# Mutations in a minibinder directed at a bacterial L,D-transpeptidase

The target was a bacterial L,D-transpeptidase.

Target sequence: MNKIKFNSVIKNLKNRFSSIPALFVIVDSSEQMIHLIKNKKVIKSYSVSTAKKGMGNKEGSNQTPAGIHSIGEKIGNGAPKKRIFLDRKDTGIDWDESMSGENKILTRILRLRGLEPGVNSGPGIDSWERYIYIHGTNREDLIGTPMSHGCVCMRNKDVIDFFNSVPEDTIVVID

Starting minibinder sequence: MTRKERIQELKREILALFEAAGASSRAEEPPKVPIPPDLGDLPFSPAAARRYREANAELAELQR

This is the structural model for those sequences.
């Protein structure tokens, strides 16, 4: 993430919250990276995949919503790597290569709540009502290139570390 | 049928119960049936819920 983009995010957060959160997250769609920021310093970075169709906030667009979000719900604490989730329910089943190759939600789910009314919060453009997640995937072979239907996908090892590093209500800026 | 083969069969059956109830693993896809806010509830019909519980119980025994 370049310094100009980082400083722009910092300025936007300061304008919106009157101060910078000590801990927050930036999803940089141009890089296909997610960064954990502590005290204005990048302390962790992971490869991600955002939507194949790019950025957009409309319901049904299959695009990744931009803007300021928070982590509203964390699901899957303690689950083994590759645990399959269907409609946010732990299936008790771990994915393996004998199963289909379609993208699945694995391991951990962090559900995002949009914080910008009229942008990513509200009817038809609400990231929470669109079920936008940061989550693990069985398509780790595609991580680093856009491939999802709106969510932010991570390698399973990485999403566990990320999940353990961020509490609920952590600010997530998707750019 | 081996123990390992039975385990895989039960796993496939459990996932098929979720899919038959309209569940999806895809982002932006709401549940096809209403899911109550209680995290303990399953999205199954009563018959599917019984089969899910039976299959899980057998799976748990085989994986002990």

All structures and binding effects described here were predicted by computation, and none was measured.

## Leu15 to Tyr and Ser25 to Trp

The first variant, with binder Leu15 mutated to Tyr and Ser25 to Trp, ranked worse than the starting design. Leu15, in the first helix, had rested against target Ile84, Thr91 and Ile93, while Ser25, in the following loop, only grazed target Leu86 and Asn103. The variant could not be placed reliably, so crowding by either aromatic ring remained a conjecture. The starting design was kept.

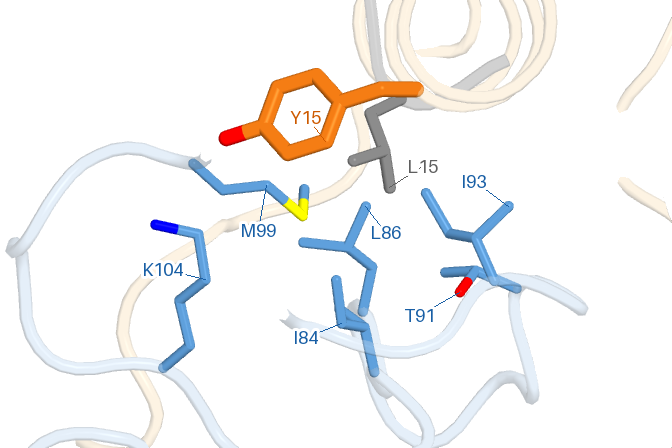
Leu15 to Tyr is shown near target Ile84, Thr91 and Ile93, with the old side chain gray, the new one orange and target residues blue. Here and below, any dashes link polar atoms that lie close in one sampled model; the text goes by what most predictions agree on, which may be fewer bonds.

## Lys11 to Trp and Ser24 to Asn

Mutating binder Lys11 to Trp and Ser24 to Asn was disfavored by the calculation. Helical Lys11 had lain against target Ile93, and loop residue Ser24 had formed a backbone hydrogen bond to target Asp87. No dependable model of the new complex emerged to show whether either contact survived.

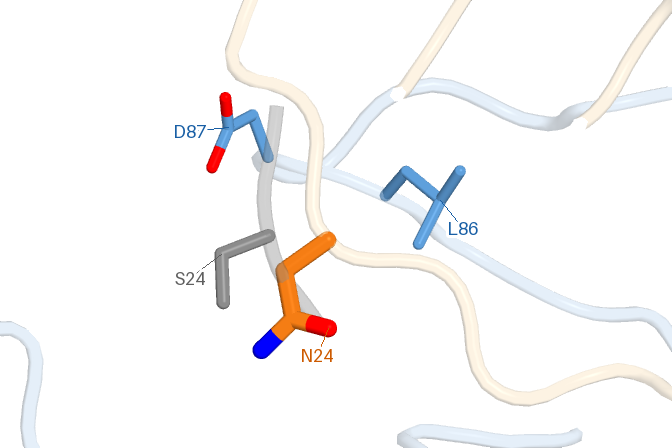
Ser24 to Asn is shown beside target Leu86 and Asp87, with the variant overlaid on the earlier pose.

## Glu29 to Pro and Pro30 to Trp

With Glu29 changed to Pro and Pro30 to Trp in the binder loop, predicted affinity fell. Glu29 had only brushed target Asp87, whereas Pro30 packed against target Tyr131. Moving a proline alters the shapes a loop can adopt, which may have mattered, but the variant's position on the target was uncertain.

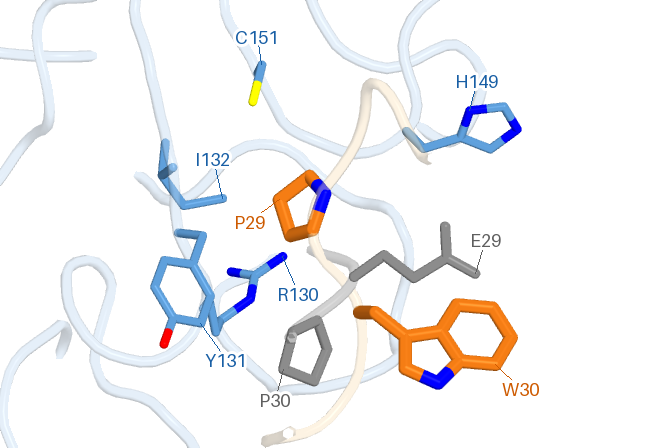
Glu29 to Pro and Pro30 to Trp are shown near target Arg130, Tyr131 and His149.

## Glu28 to Pro and Asp41 to Thr

A variant carrying binder Glu28 to Pro and Asp41 to Thr ranked about level with the starting design and was not retained. Of these loop residues, Glu28 had formed a salt bridge with target Arg130 and a hydrogen bond to the backbone of target Asn62; Asp41 had scarcely reached target Lys89. Proline can make neither of the glutamate's interactions, suggesting that they were dispensable, although no reliable pose supported this reading.

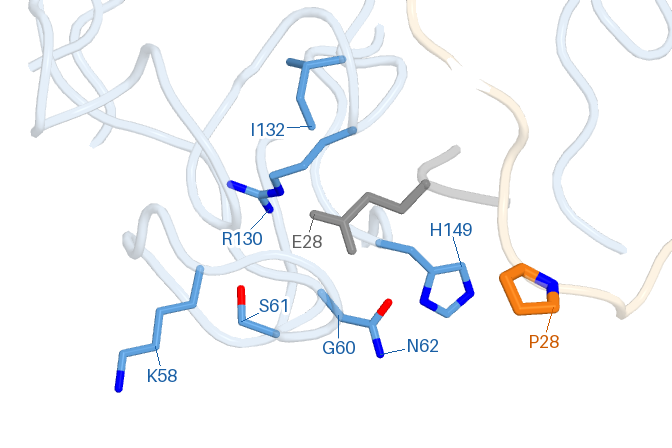
Glu28 to Pro is shown near target Asn62 and Arg130, with the variant overlaid on the earlier pose.

## Gln8 to Met and Pro31 to Gln

Predicted affinity was essentially unchanged when binder Gln8 became Met and Pro31 became Gln. In the helix, Met8 packed against target Ser98, where Gln8 had only skimmed Asp96 and Ser98. In the loop, Gln31 kept the proline's contact with target Asp87 and added a hydrogen bond to Arg88, but positions 30 and 31 both lost contact with target Tyr131. Gains and losses may have cancelled, and the starting design remained the best design so far.

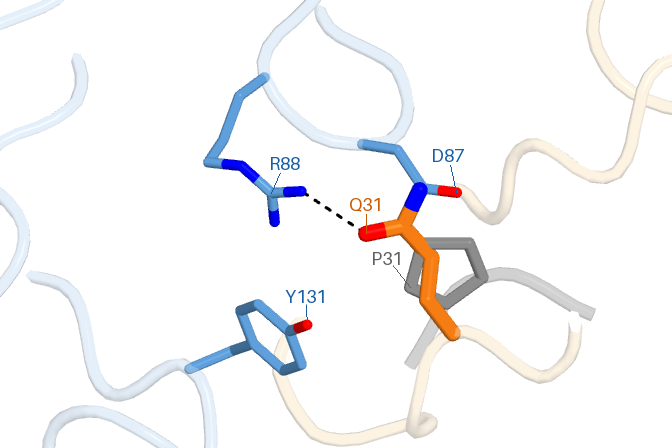
Pro31 to Gln is shown with target Asp87, Arg88 and Tyr131.

## Lys11 to Met and Pro31 to Leu

The combination of binder Lys11 to Met and Pro31 to Leu underperformed in silico. It removed a positive charge beside target Ile93 and a rigid ring from the contact with target Asp87 and Tyr131. Both replacements were hydrophobic, but the model was too uncertain to show whether they packed in the same places.

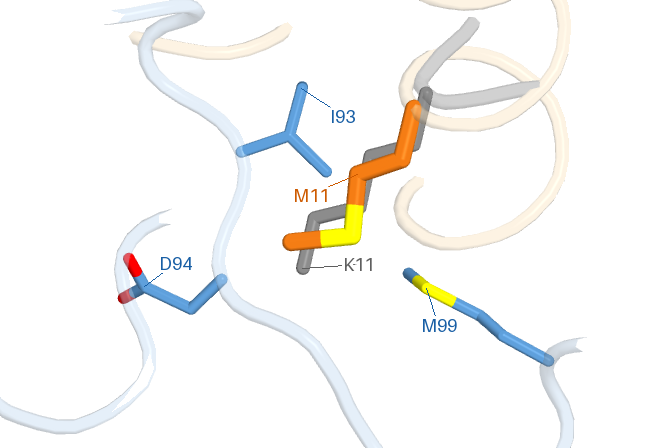
Lys11 to Met is shown near target Ile93, Asp94 and Met99.

## Gln8 to Arg and Ile35 to Val

Changing binder Gln8 to Arg and Ile35 to Val gave a variant that was predicted to bind better, and it became the best design so far. Arg8 made only glancing contact with target Ser98. The shorter Val35, in the loop, lacked the isoleucine's steady contact with target Asp87, and binder Leu15 no longer packed against target Thr91. These contacts did not explain the gain, and both mutations were carried forward.

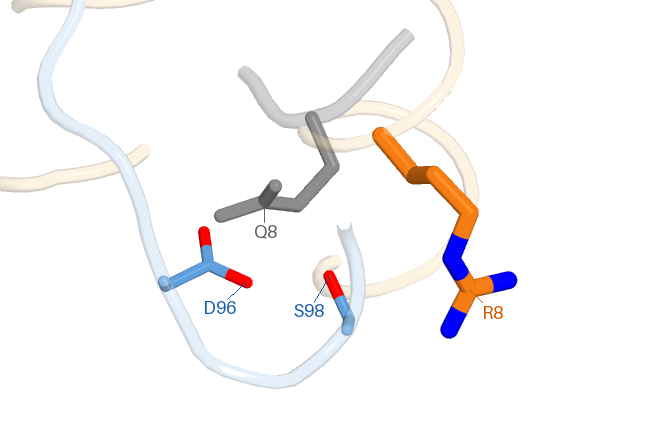
Gln8 to Arg is shown beside target Asp96 and Ser98.

## Phe18 to Ile and Leu42 to Pro

Predicted affinity fell sharply with binder Phe18 mutated to Ile and Leu42 to Pro. Phe18 had packed from the first helix against target Leu86 and Thr91, and loop residue Leu42 against target Lys89. Isoleucine branches close to the backbone and proline restricts it, so either could have disturbed the fit, but no trustworthy pose was obtained.

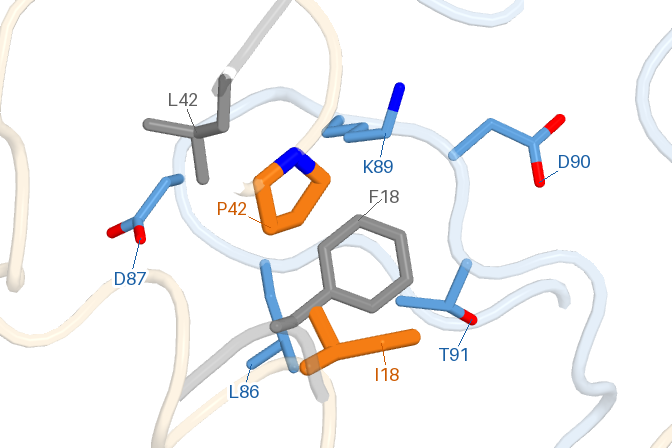
Phe18 to Ile and Leu42 to Pro are shown near target Leu86, Lys89 and Thr91.

## Phe18 to Tyr and Glu28 to Met

Binder Phe18 to Tyr, paired with Glu28 to Met, ranked far worse. In the best design so far, Glu28 hydrogen-bonded to target His135 and the His149 backbone and packed against His149 and Cys151. Methionine offers no comparable hydrogen bonding, while tyrosine adds a hydroxyl to a ring that had lain against hydrophobic target Leu86. Without a reliable complex, neither explanation could be checked.

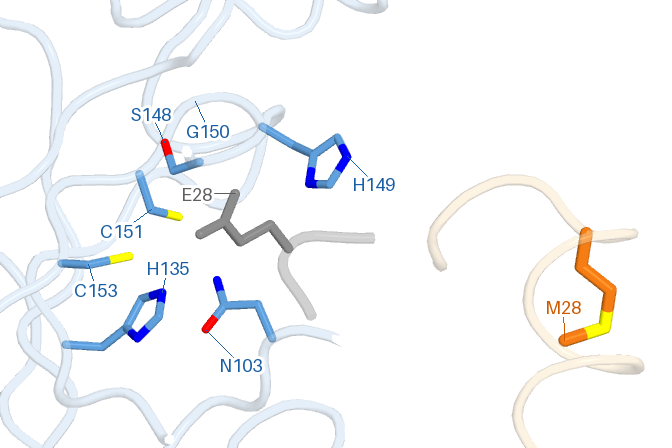
Glu28 to Met is shown near target His135, His149 and Cys151, with the variant overlaid on the earlier pose.

## Phe18 to Leu and Glu28 to Gly

The calculation strongly favored binder Phe18 to Leu together with Glu28 to Gly, and this variant became the best design so far. Leu18 kept the contact with target Leu86 but not Thr91. Gly28 gave up the glutamate's contacts around target His135 and His149 and instead formed a backbone-to-backbone hydrogen bond with target Tyr131.

The pose also shifted. Binder Arg12 gained a hydrogen bond to the target Ser98 backbone, Leu15 regained target Thr91, and Ala23 packed against target Leu86. The binder lost the salt bridge from Arg26 to target Glu102, the packing of Pro31 on target Asp87, and a hydrogen bond from Tyr52 to the target Thr91 backbone. Smaller residues plausibly let the helix and loop settle more snugly, although their separate contributions were unknown.

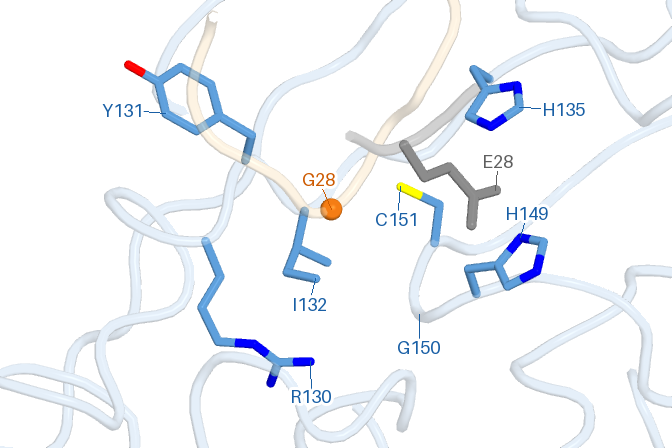
Glu28 to Gly is shown with target Tyr131, His135, His149 and Cys151.

## Arg12 to Ile and Pro30 to Tyr

Binder Arg12 to Ile and Pro30 to Tyr were together predicted to bind worse. Helical Arg12 had donated a hydrogen bond to the target Ser98 backbone, which an isoleucine side chain cannot do, and Pro30 had rested on target Tyr131. Neither replacement made a steady target contact, so either loss could have contributed.

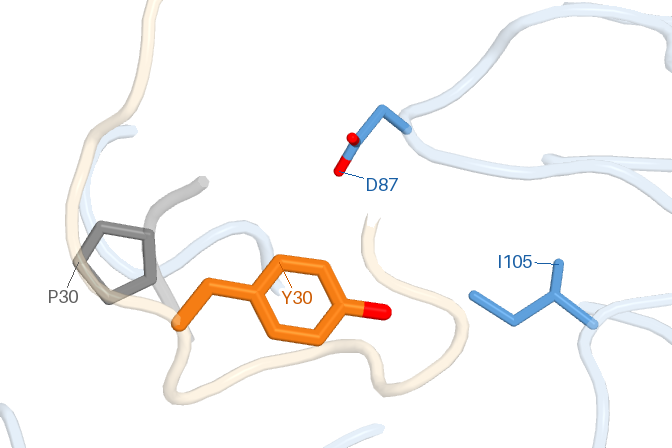
Pro30 to Tyr is shown with target Asp87 and Ile105, with the old binder overlaid on the new pose.

## Lys11 to Trp and Gly28 to Ile

A variant with binder Lys11 mutated to Trp and Gly28 to Ile underperformed badly in silico. Lys11 now packed against target Ile93 and Met99, hydrogen-bonded to the Asp94 backbone and formed a salt bridge with Asp96, a pairing unavailable to tryptophan. Isoleucine added bulk where the Gly28 backbone had met target Tyr131. Both were plausible liabilities, but the binding mode was unresolved.

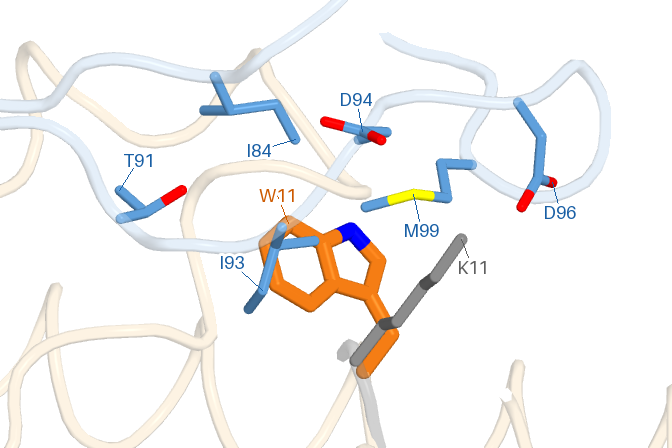
Lys11 to Trp is shown near target Ile93, Asp94, Asp96 and Met99, with the variant overlaid on the earlier pose.

## Arg8 to Tyr and Leu15 to Phe

Mutating Arg8 to Tyr and Leu15 to Phe in the binder helix lowered predicted affinity greatly. Tyr8 kept the arginine's packing on target Ser98, reached Met99 and hydrogen-bonded to the Ser98 backbone, while binder Arg12 lost its bond to that backbone. Phe15 added target Leu86 and Met99 to the leucine's partners, Ile84, Thr91 and Ile93. Broader contact thus did not mean a better fit, perhaps because the rings strained the seating of the helix.

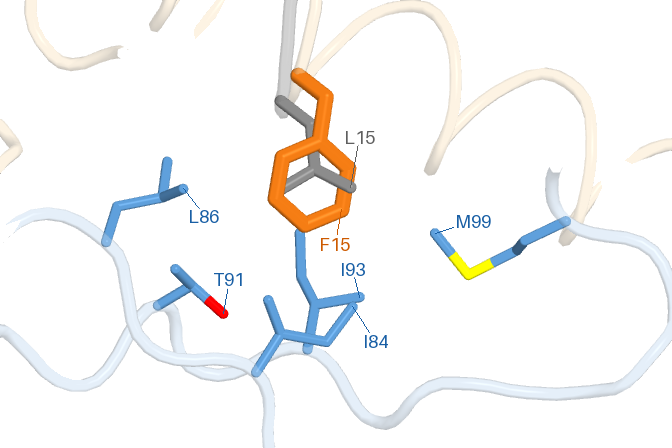
Leu15 to Phe is shown among target Ile84, Leu86, Thr91, Ile93 and Met99.

## Arg8 to Ser and Pro31 to Trp

The pairing of binder Arg8 to Ser with Pro31 to Trp was strongly disfavored by the calculation. Ser8 replaced packing on target Ser98 with hydrogen bonds to Asp96 and Ser98. Trp31 lay against target Leu86 and Asp87 instead of Tyr131. Binder Arg26 gained contact with target His149, but Ser24 lost its backbone hydrogen bond to target Asp87, suggesting that an unfavorable loop rearrangement outweighed the new interactions.

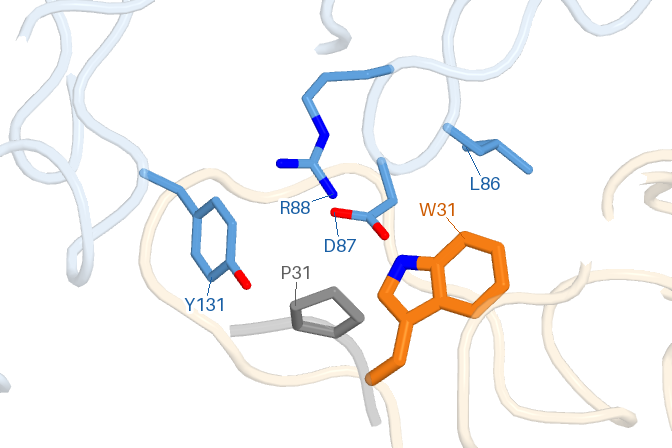
Pro31 to Trp is shown with target Leu86, Asp87, Arg88 and Tyr131.

## Lys11 to Trp and Leu39 to Asp

When binder Lys11 to Trp was combined with Leu39 to Asp, the variant ranked far worse. The salt bridge to target Asp96 was again forfeited, and a short, charged side chain replaced a loop leucine that had packed against target Lys89 and Thr91. No reliable pose showed whether aspartate could pair with that lysine in compensation.

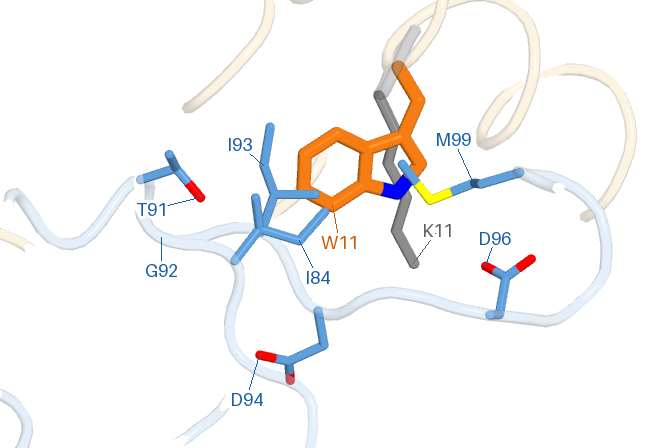
Lys11 to Trp is shown near target Ile93, Asp96 and Met99, with the variant overlaid on the earlier pose.

## Ser25 to Thr and Leu39 to Lys

Predicted affinity dropped steeply for binder Ser25 to Thr with Leu39 to Lys, both in loop positions. Ser25 had lightly touched target Leu86 and Ile105, and Lys39 could have been repelled by target Lys89. The complex was again poorly defined. Since both charges at position 39 accompanied large declines, lost hydrophobic packing was a possible common cause, though neither mutation was tested alone.

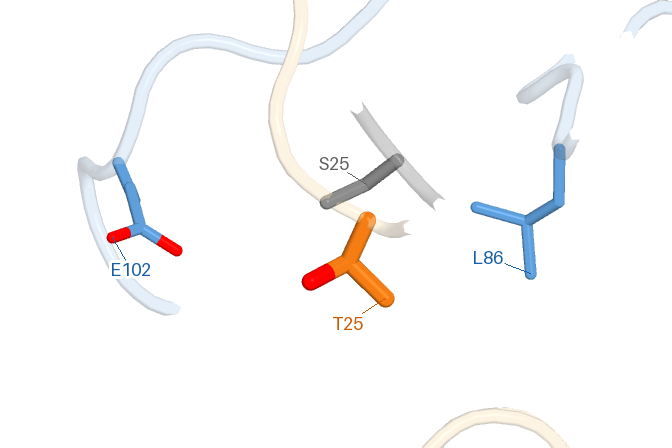
Ser25 to Thr is shown near target Leu86 and Glu102.

## Ala27 to Pro and Gly28 to Asp

Replacing Ala27 with Pro and Gly28 with Asp in the binder loop gave a variant that underperformed in silico. Pro27 retained the alanine's contact with target Ile105 but lost Tyr133 and Cys151. Asp28 packed against target His149 and hydrogen-bonded to the Gly150 backbone, in place of the glycine's bond to target Tyr131. Although binder Leu18 gained target Thr91, the new contacts apparently did not make up for the old loop fit.

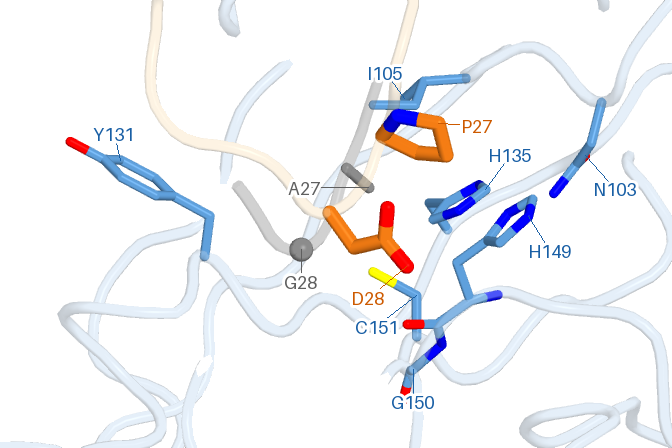
Ala27 to Pro and Gly28 to Asp are shown near target Ile105, Tyr131, His149 and Gly150.

## Pro30 to Lys and Val35 to Phe

With binder Pro30 changed to Lys and Val35 to Phe, the variant was predicted to bind far worse. Lys30 preserved packing against target Tyr131 and added a salt bridge to target Glu59. Val35 had by then settled against target Asp87 and Lys89, but Phe35 made no steady contact, and binder Leu15 lost target Thr91. Lost packing or a more flexible loop may have outweighed the added charge pair.

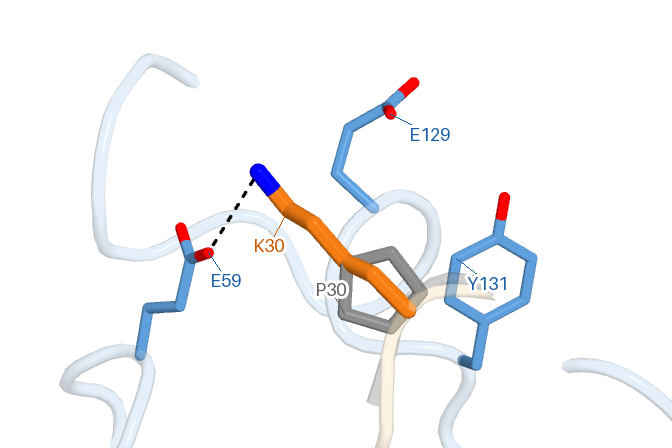
Pro30 to Lys is shown with target Glu59, Glu129 and Tyr131.

## Arg8 to Gln and Glu9 to Ala

Predicted affinity rose when binder Arg8 reverted to Gln and Glu9 became Ala, and both mutations were retained. Gln8 packed against target Asp96 as well as Ser98, and binder Arg12 exchanged its hydrogen bond to the Ser98 backbone for packing against target Ser98 and Met99. Position 9 had no steady target contact before or after. Alanine may have helped by stabilizing the helix, but its effect was not isolated.

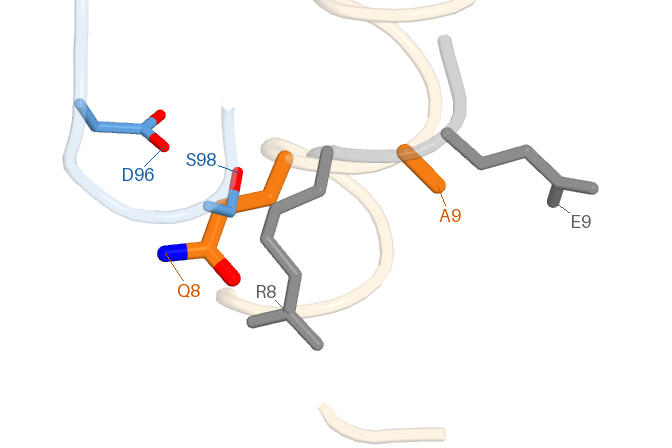
Arg8 to Gln and Glu9 to Ala are shown near target Asp96 and Ser98.

## The final design and the preferences of the target

This last variant was the best overall. It ranked far better than the starting design and had a confidently predicted interface, with the net mutations Glu9 to Ala, Phe18 to Leu, Glu28 to Gly and Ile35 to Val.

Final sequence: MTRKERIQALKREILALLEAAGASSRAGEPPKVPVPPDLGDLPFSPAAARRYREANAELAELQR

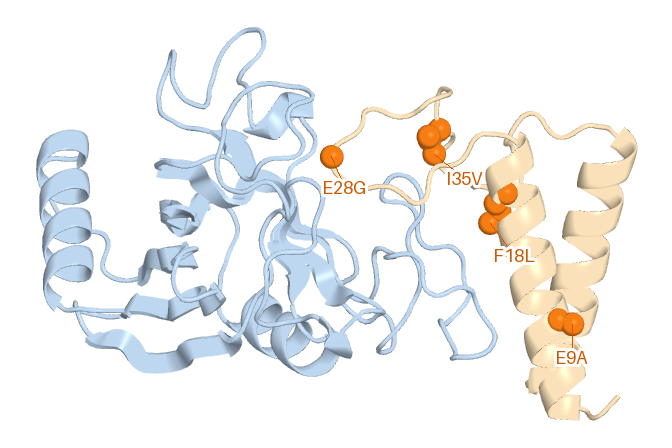
The final complex is shown with the target pale blue, the binder pale orange and the side chains that differ from the start as orange spheres.

Because mutations were always paired, preferences at single positions remained inferences. In the first helix, the predictions favored aliphatic residues, with binder Ile14, Leu15 and Leu18 covering target Ile84, Leu86, Thr91, Ile93 and Met99. Binder Lys11 suited the edge of this patch, combining a nonpolar stem with a charge for target Asp96, while the long polar side chains of Gln8 and Arg12 met target Ser98.

In the loop, the predictions favored compact residues and backbone hydrogen bonds. Binder Ala23 packed on target Leu86, Ser24 bonded to target Asp87, and Ala27 fitted against target Ile105, Tyr133 and Cys151. Binder Gly28 bonded to the backbone of target Tyr131, on which Pro30 and Pro31 also packed. Hydrophobic Val35 and Leu39 completed the interface along target Asp87, Lys89 and Thr91.

The calculation disfavored variants that introduced aromatic rings at binder positions 8, 11, 15, 25, 30, 31 or 35, put Ile or Tyr at 18, replaced Gly28 with Ile or Asp, or placed a charge at 39. Overall, the predictions favored a close fit of modestly sized side chains over added bulk or extra polar contacts.